# Design review: a nanobody against a haloacid dehalogenase-like hydrolase

The target was a haloacid dehalogenase-like hydrolase from the Terrabacteria group.

Target sequence: MKKYILFDHDGVLVDTEFWYYKAGERALADIGFTLDKDQYLRDMTQSLGTWSQARAAGIDEQTISKQREVRNVYYQEYLRTEAIEIEGVVEALAELSKYVRMPS

Starting nanobody, numbered sequentially along the chain: QVQLQESGGGLVQAGGSLRLSCAASGYSIIGYIVGWYRQAPGKEREFVAAIFTSGSTEYADSVKGRFTISRDNAKNTVYLQMNSLKPEDTAVYYCAALDLISETWRYWGQGTQVTVSS

Co-folded model of the target and the binder:
């Protein structure tokens, strides 16, 4: 799997870690859960992922699974709106689309 | 795919210091969350420290105040400064990079042995 630092069209680096966090924050906010950033960072180092706080708060796994799919959609959306068209961006979006379930 | 290589391990007396290096190749380290794990014989691998792309750091409680993780982007290298070493710090130390999509430490170095004698 490839990981990229994406650039906007002004040449500024796009921090994929930041937008991945923002996508998770948004997906959890949709179900009324406020993601704590400091705990999120600790959870990531422990391979507990984005959803451990919600799980600890009693949110069920089926809700978490749905919001994981929603997070992937938001992340792809942020990458498109915050990135410029460059060689690495196309490859990153193509890799991400393999994991996103499109609603229809 | 990022390739990681540790160096700087060795034998040191209790109370001493070592600095481990994790040199990355293939990709820039600035785009990765990089961390250190360690594994003593017969024990599970345990988290030691991590540095995020923002520069924020996290440490295991057992090493807080003694170990410092840092990054030199120009050298594409992450360091672990280990001070006040204790015999229980004896382990193979592994550098790792986190795969953001899977949310797991997917890329690992080969490890470097640290031995702290009493």
């Amino acid at each position: 799997m490839k990981k990229y630092i994406l650039f906007d069209h002004d040449g500024v680096l796009v921090d994929t870690e930041f937008w991945y966090y923002k996508a998770g924050e948004r997906a959890l906010a949709d179900i009324g859960f406020t993601l704590d950033k400091d705990q999120y960072l600790r959870d990531m180092t422990q391979s507990l992922g984005t959803w451990s706080q919600a799980r600890a708060a009693g949110i069920d796994e089926q809700t978490i699974s749905k919001q994981r799919e929603v997070r992937n959609v938001y992340y792809q959306e942020y990458l498109r709106t915050e990135a410029i068209e460059i060689e690495g961006v196309v490859e990153a979006l193509a890799e991400l689309s393999k994991y996103v379930r499109m609603p229809s | 795919q990022v390739q990681l290589q540790e160096s700087g391990g060795g034998l040191v007396q209790a109370g001493g210091s070592l600095r481990l290096s994790c040199a990355a190749s293939g990709y820039s380290i600035i785009g990765y969350i990089v961390g250190w794990y360690r594994q003593a014989p017969g024990k599970e691998r345990e988290f030691v420290a991590a540095i995020f792309t923002s520069g924020s750091t996290e440490y295991a409680d057992s090493v807080k105040g003694r170990f410092t993780i840092s990054r030199d982007n120009a050298k594409n290298t992450v360091y672990l400064q280990m001070n006040s070493l204790k015999p229980e710090d004896t382990a193979v130390y592994y550098c790792a990079a986190l795969d953001l999509i899977s949310e797991t430490w997917r890329y690992w170095g080969q490890g470097t042995q640290v031995t702290v004698s009493s």

All structures and binding effects here were computed rather than measured, and they may be mistaken.

## CDR1 and its surroundings

In simulations of the complex, the Y27E, I33Y variant was predicted to bind about as favorably as the starting nanobody, which remained the working design. Binder Ile33 had rested against target Glu17. Tyrosine added a hydrogen bond there and reached target Leu41 and Met44, while position 27 had no steady partner before or after. The added contacts brought no clear net benefit.

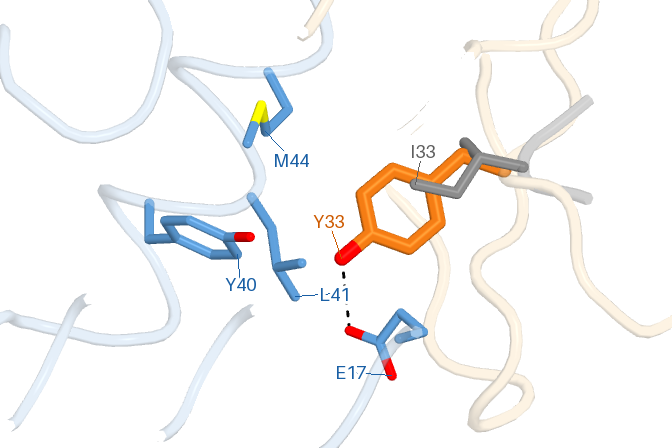
I33Y beside target Glu17, Tyr40, Leu41 and Met44, with the old side chain gray, the new one orange and target residues blue. The close-ups each come from a single predicted structure, whose polar contacts are dashed; the text goes by what most predictions agree on, which may be fewer bonds.

With Y27W and G31T, predicted binding stayed about where it was. Tryptophan, like tyrosine, found no lasting contact, and the new threonine only grazed target Leu6. Both apparently lay at the margin of the interface, and neither was kept.

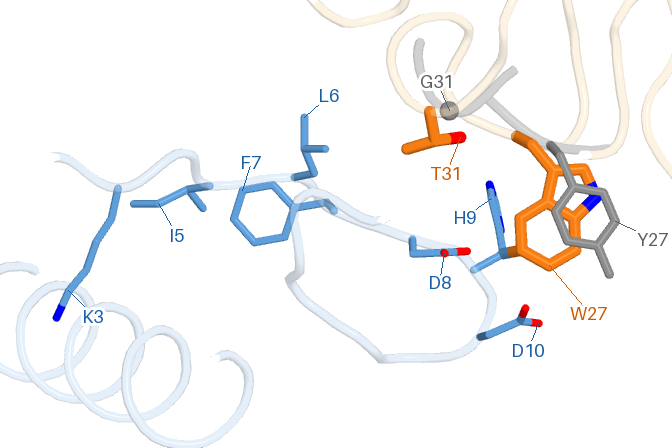
G31T and Y27W with target Lys3 and the stretch from Ile5 to Asp10.

## CDR2 near target Asp15 and the loops on either side

The S54R variant was predicted to bind more tightly than the working design. Serine at this CDR2 position had made no steady contact, whereas arginine formed a salt bridge with target Asp15 and lay against Phe18. Its long, positively charged side chain plausibly suited an acid next to an aromatic ring. The pose also shifted, bringing binder Glu58 onto target Leu41 and binder Leu100 onto target Glu17. S54R was carried forward.

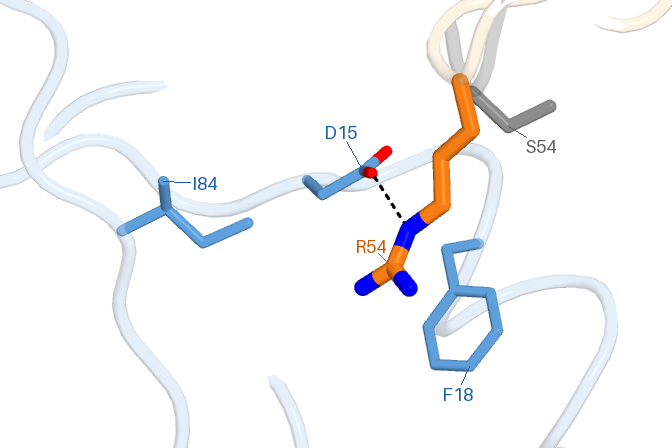
S54R with target Asp15, Phe18 and Ile84, the old binder laid onto the new pose.

Putting F52S and R54V on the binder sent predicted binding down. Binder Phe52 had covered target Glu17, Leu41 and Thr45, and Arg54 had paired with target Asp15. Losing both ring and charge could account for the result, but the variant could not be placed reliably on the target, so its contacts were unknown. It was set aside.

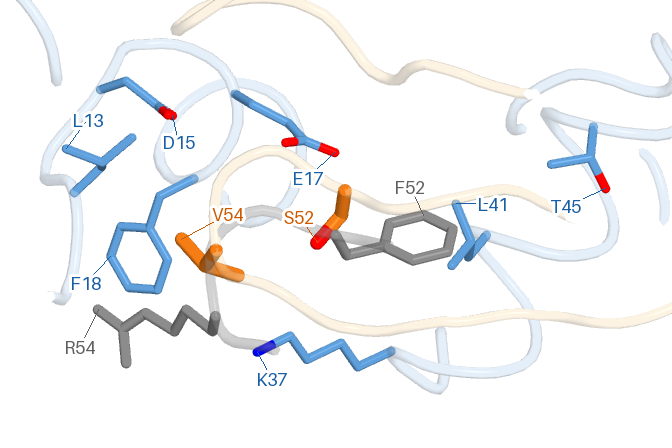
F52S and R54V with target residues including Asp15, Glu17, Phe18, Leu41 and Thr45.

Modeling suggested that, with I30R and I101M, the binder gained affinity. In CDR3, Ile101 had only brushed target Tyr20 and Tyr75, while the longer, flexible methionine settled against both rings. In CDR1, replacing Ile30 with arginine traded packing against target Ile86 and Val89 for a faint contact with Phe7. The contacts pointed toward methionine as the helpful mutation, though this variant could not separate the two. Both joined the working design.

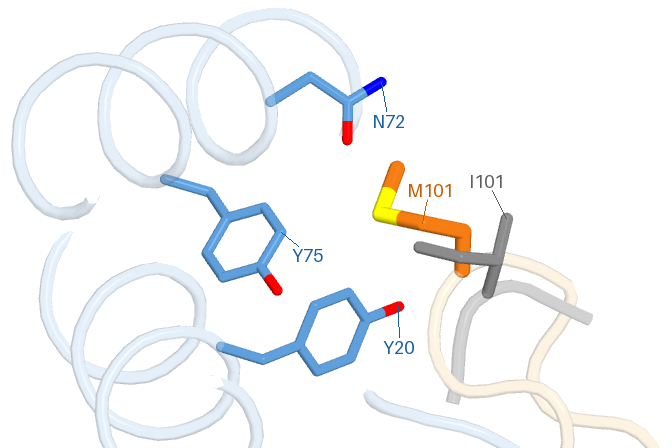
I101M with target Tyr20, Asn72 and Tyr75.

F52S alone seemed to diminish modeled affinity sharply. Where the CDR2 phenylalanine had pressed against target Glu17, Leu41 and Thr45, serine scarcely reached the first two. Binder Thr53 gained a hydrogen bond to target Asp15, and binder Glu58 exchanged packing against target Thr45 for a salt bridge with Arg42. These polar gains apparently could not replace the surface buried by the ring, and Phe52 stayed.

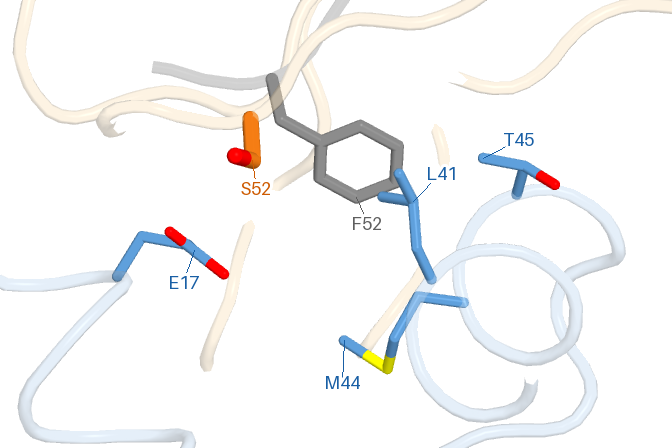
F52S with target Glu17, Leu41, Met44 and Thr45.

The M101V variant was predicted to bind less favorably than the working design and was dropped. Valine made only glancing contact with target Tyr20 and Tyr75, much as isoleucine had, and binder Tyr27 lost its packing against target His9. Both β-branched residues seemed to lack methionine's reach toward the target tyrosines.

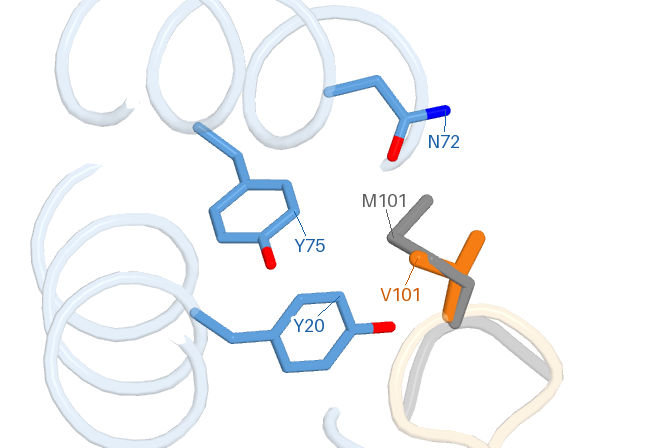
M101V with target Tyr20, Asn72 and Tyr75.

## The surface around target Glu17 and Leu41

When it came to Y27L and S56W, predicted binding got worse. In CDR2, Ser56 had just skimmed target Leu41, and tryptophan leaned against both Leu41 and Lys37. In CDR1, leucine gave up tyrosine's contact with target His9. Either mutation could have been responsible, and neither was kept.

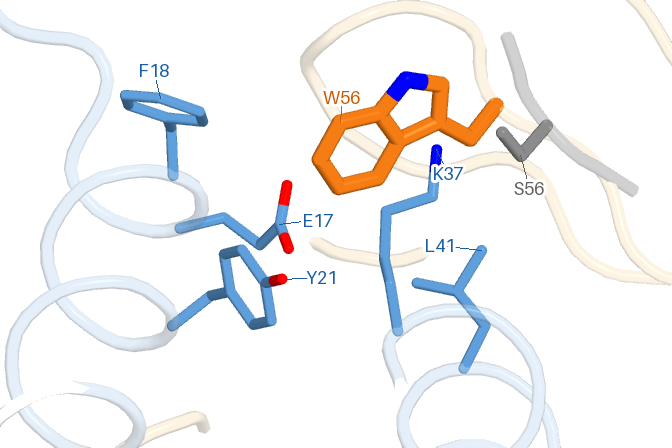
S56W with target Glu17, Phe18, Tyr21, Lys37 and Leu41.

The F52W, R54G variant was predicted to bind far more loosely than the working design. Tryptophan kept contact with target Glu17 and Leu41 and reached Tyr40 and Met44 instead of Thr45, which binder Ala50 now met. Glycine lost arginine's salt bridge to target Asp15 and its packing against Phe18, and may have made CDR2 more flexible. The pair was discarded, leaving the effect of tryptophan alone unknown.

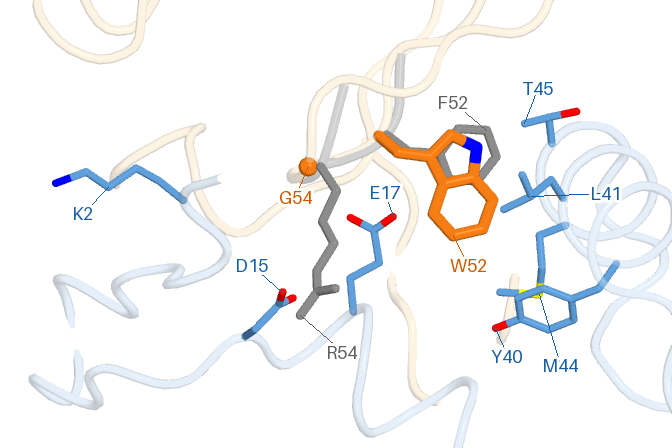
F52W and R54G with target residues including Asp15, Glu17, Tyr40, Leu41, Met44 and Thr45.

T53A and T104V together lowered computed binding and were not retained. In CDR2, alanine preserved the backbone hydrogen bond and packing with target Glu17 but lost the bond from threonine's hydroxyl. In CDR3, position 104 only grazed target Ser47 with either residue. The missing hydroxyl, a good partner for a carboxylate, was the likelier cause, though it was not tested alone.

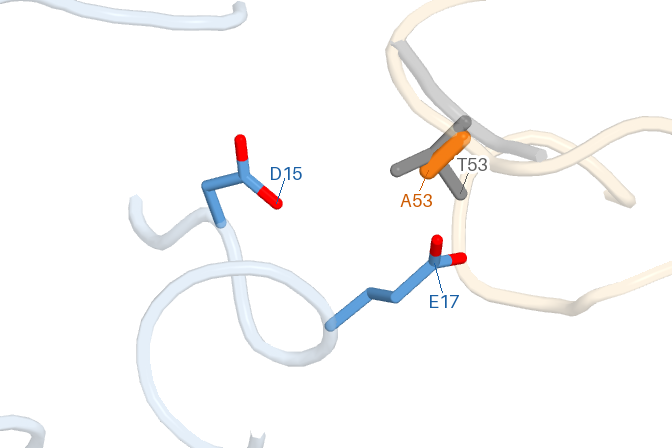
T53A with target Asp15 and Glu17.

Modeling suggested that the binder roughly retained its affinity after I29L and S56D. Position 29 in CDR1 had no steady contact either way. Unlike serine, Asp56 formed a salt bridge with target Lys37 and sat firmly against Leu41, while binder Phe52 reached target Met44. The cost of stripping water from the charges may have offset their attraction. The working design was unchanged.

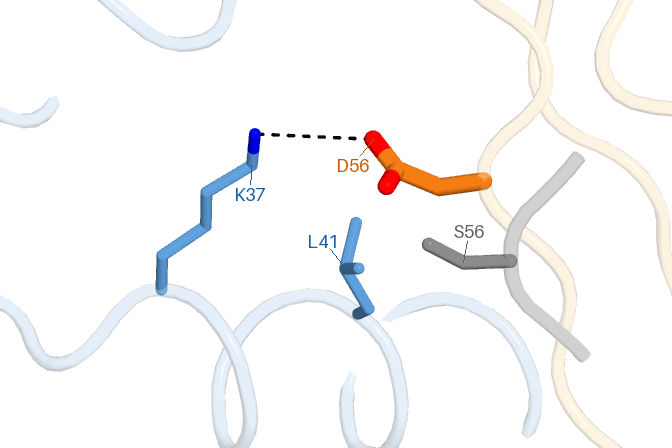
S56D, made alongside I29L, with target Lys37 and Leu41.

Pairing S56D with T104D also seemed to leave predicted affinity intact. The same new contacts with target Lys37, Leu41 and Met44 appeared, and binder Asp104 turned a faint touch on target Ser47 into a hydrogen bond. The pose shifted, and binder Tyr27 left target His9. Extra polar contacts again gave no net advantage, and neither mutation was adopted.

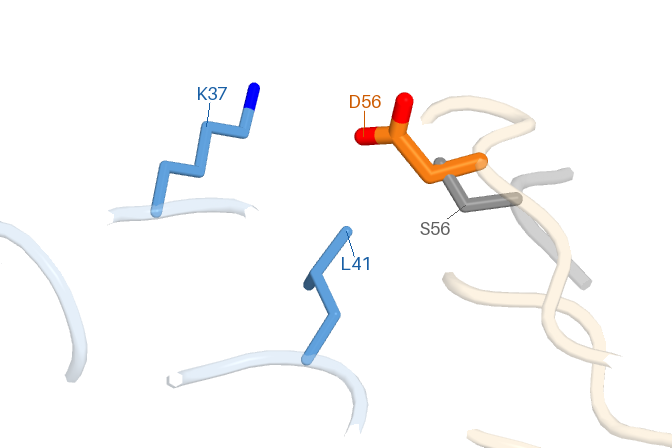
S56D, made alongside T104D, with target Lys37 and Leu41.

## The target's Met44 helix and the neighboring acidic patch

The L98H variant was computed to bind less favorably than the working design. Leu98 in CDR3 had rested against target Met44. Histidine kept that contact and added a hydrogen bond to the same residue's backbone, but binder Glu103 lost its own packing there. A polar ring may have been costly to bury or may have disturbed the loop, so leucine stayed.

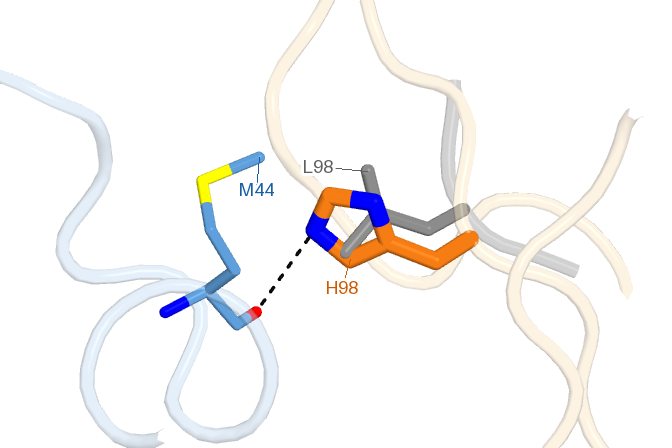
L98H with target Met44.

With F52I and T53N, predicted binding got much worse. Isoleucine still met target Glu17 and Leu41 but no longer Thr45. Asparagine, like alanine earlier, kept the backbone hydrogen bond to target Glu17 and lost the side-chain one. Binder Ile33 and Tyr27 also came away from target Glu17 and His9, respectively. The pair was dropped, and it suggested that shape mattered here as well as polarity.

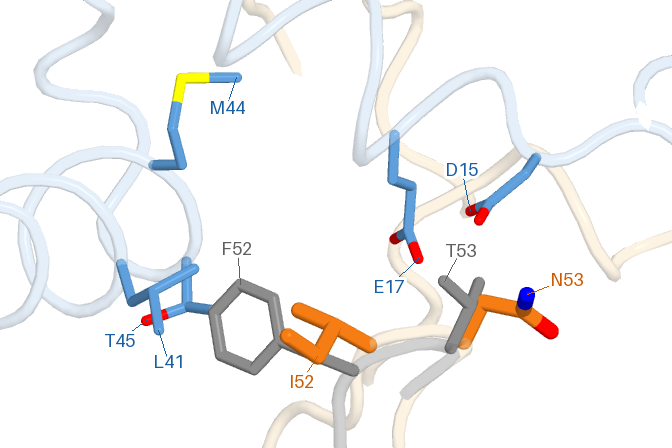
F52I and T53N with target Asp15, Glu17, Leu41, Met44 and Thr45.

The S56G, E58Y variant was computed to bind more loosely and was set aside. Glu58 in CDR2 had lain across target Leu41, Arg42 and Thr45, whereas tyrosine engaged only Arg42, through packing and a hydrogen bond. Glycine lost serine's light touch on target Leu41, the pose moved, and binder Tyr27 parted from target His9. Narrower packing or a more mobile loop could each have contributed.

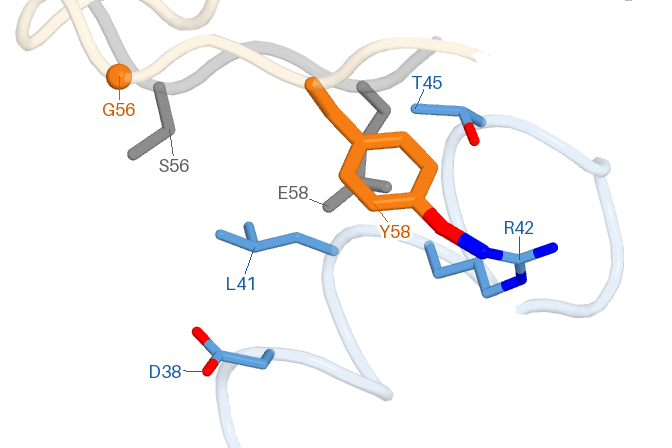
E58Y and S56G with target Asp38, Leu41, Arg42 and Thr45.

Y27W and R54K on the binder brought predicted binding down, and neither was kept. Lysine preserved the salt bridge with target Asp15 but not arginine's packing against Asp15 and Phe18, and tryptophan lost the contact with target His9. New packing of binder Ala50 and Glu103 against target Thr45 and Thr50, respectively, did not compensate. Arginine's flat guanidinium group may have offered more than charge, although Y27W could have shared the blame.

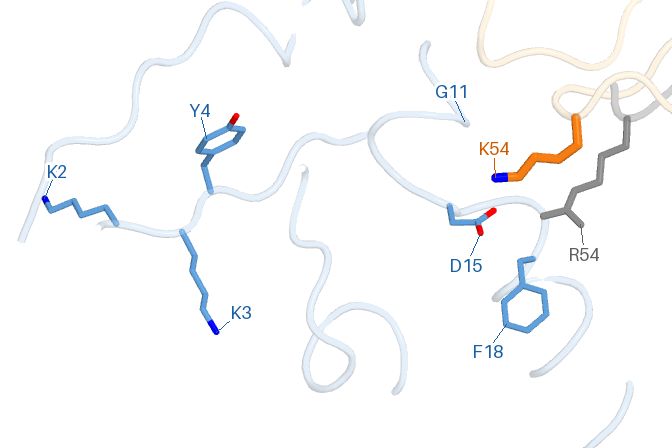
R54K with target residues including Gly11, Asp15 and Phe18.

Modeling suggested that, upon I33A and D99E, the binder gained affinity. In CDR1, alanine only brushed target Glu17 where isoleucine had packed, and position 99 in CDR3 had no steady contact with either acid. Elsewhere, binder Phe52 moved from target Thr45 to Met44, and binder Trp105 gained packing against Met44 and a hydrogen bond to its backbone. Binder Leu98 and Tyr27 lost contact with target Met44 and His9, respectively. The mutated residues' own contacts did not explain the gain, which may have come from this repacking. Both mutations were kept.

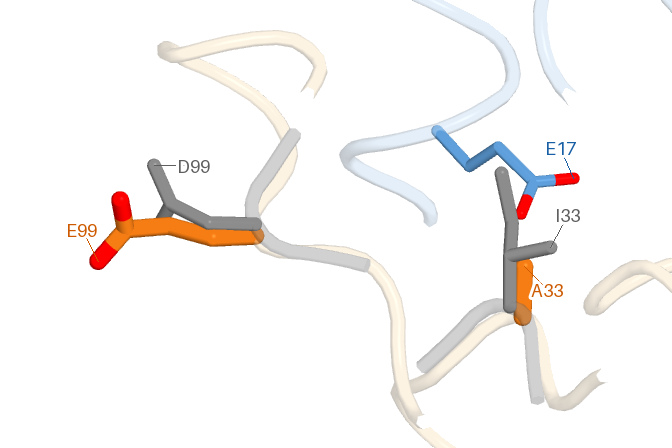
I33A and D99E with target Glu17.

## The interface as a whole

The best design carried I30R, I33A, S54R, D99E and I101M. It was predicted to bind far better than the starting nanobody, and its interface was modeled with confidence.

Final sequence: QVQLQESGGGLVQAGGSLRLSCAASGYSIRGYAVGWYRQAPGKEREFVAAIFTRGSTEYADSVKGRFTISRDNAKNTVYLQMNSLKPEDTAVYYCAALELMSETWRYWGQGTQVTVSS

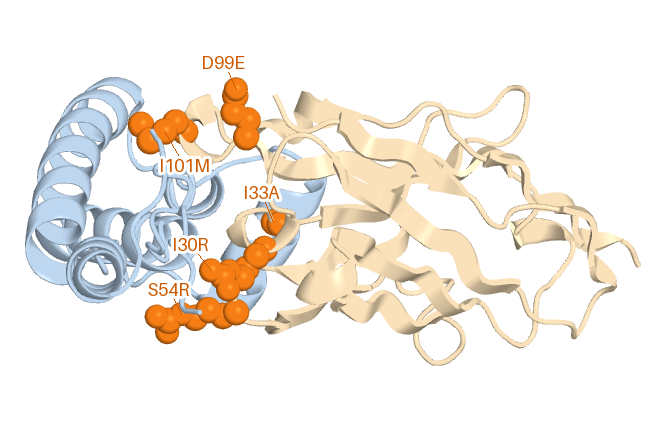
The final complex, with the target pale blue, the binder pale orange and side chains that differ from the start as orange spheres.

The predictions favored a CDR2 that combined packing with polar partners for the target's acids. That meant phenylalanine at 52 against target Glu17, Leu41 and Met44, threonine at 53 bonding to target Asp15 and Glu17, and arginine at 54 spanning target Asp15 and Phe18. Binder Glu58 lay along target Leu41, Arg42 and Thr45.

In CDR3, they favored a long, flexible, nonpolar side chain at 101 against target Tyr20 and Tyr75, and leucine over histidine at 98. Binder Leu100 packed against target Thr16, Glu17 and Tyr20, while binder Glu103 bonded to target Tyr20, Thr50 and Arg71. Binder Trp105 and framework Tyr37 and Phe47 gathered around target Met44 and Thr45. These five binder residues were never varied, so their importance was inferred from contacts alone. Ala33 and Glu99 were favored as a pair, and Arg30 only in company with Met101.

The predictions argued against serine at 52, β-branched residues at 101, and combinations that replaced Phe52, Thr53, Arg54 or Glu58. They also gave little reason to pursue polar contacts for their own sake, since variants with new ones at binder positions 33, 56, 58, 98 and 104 were expected to bind no better.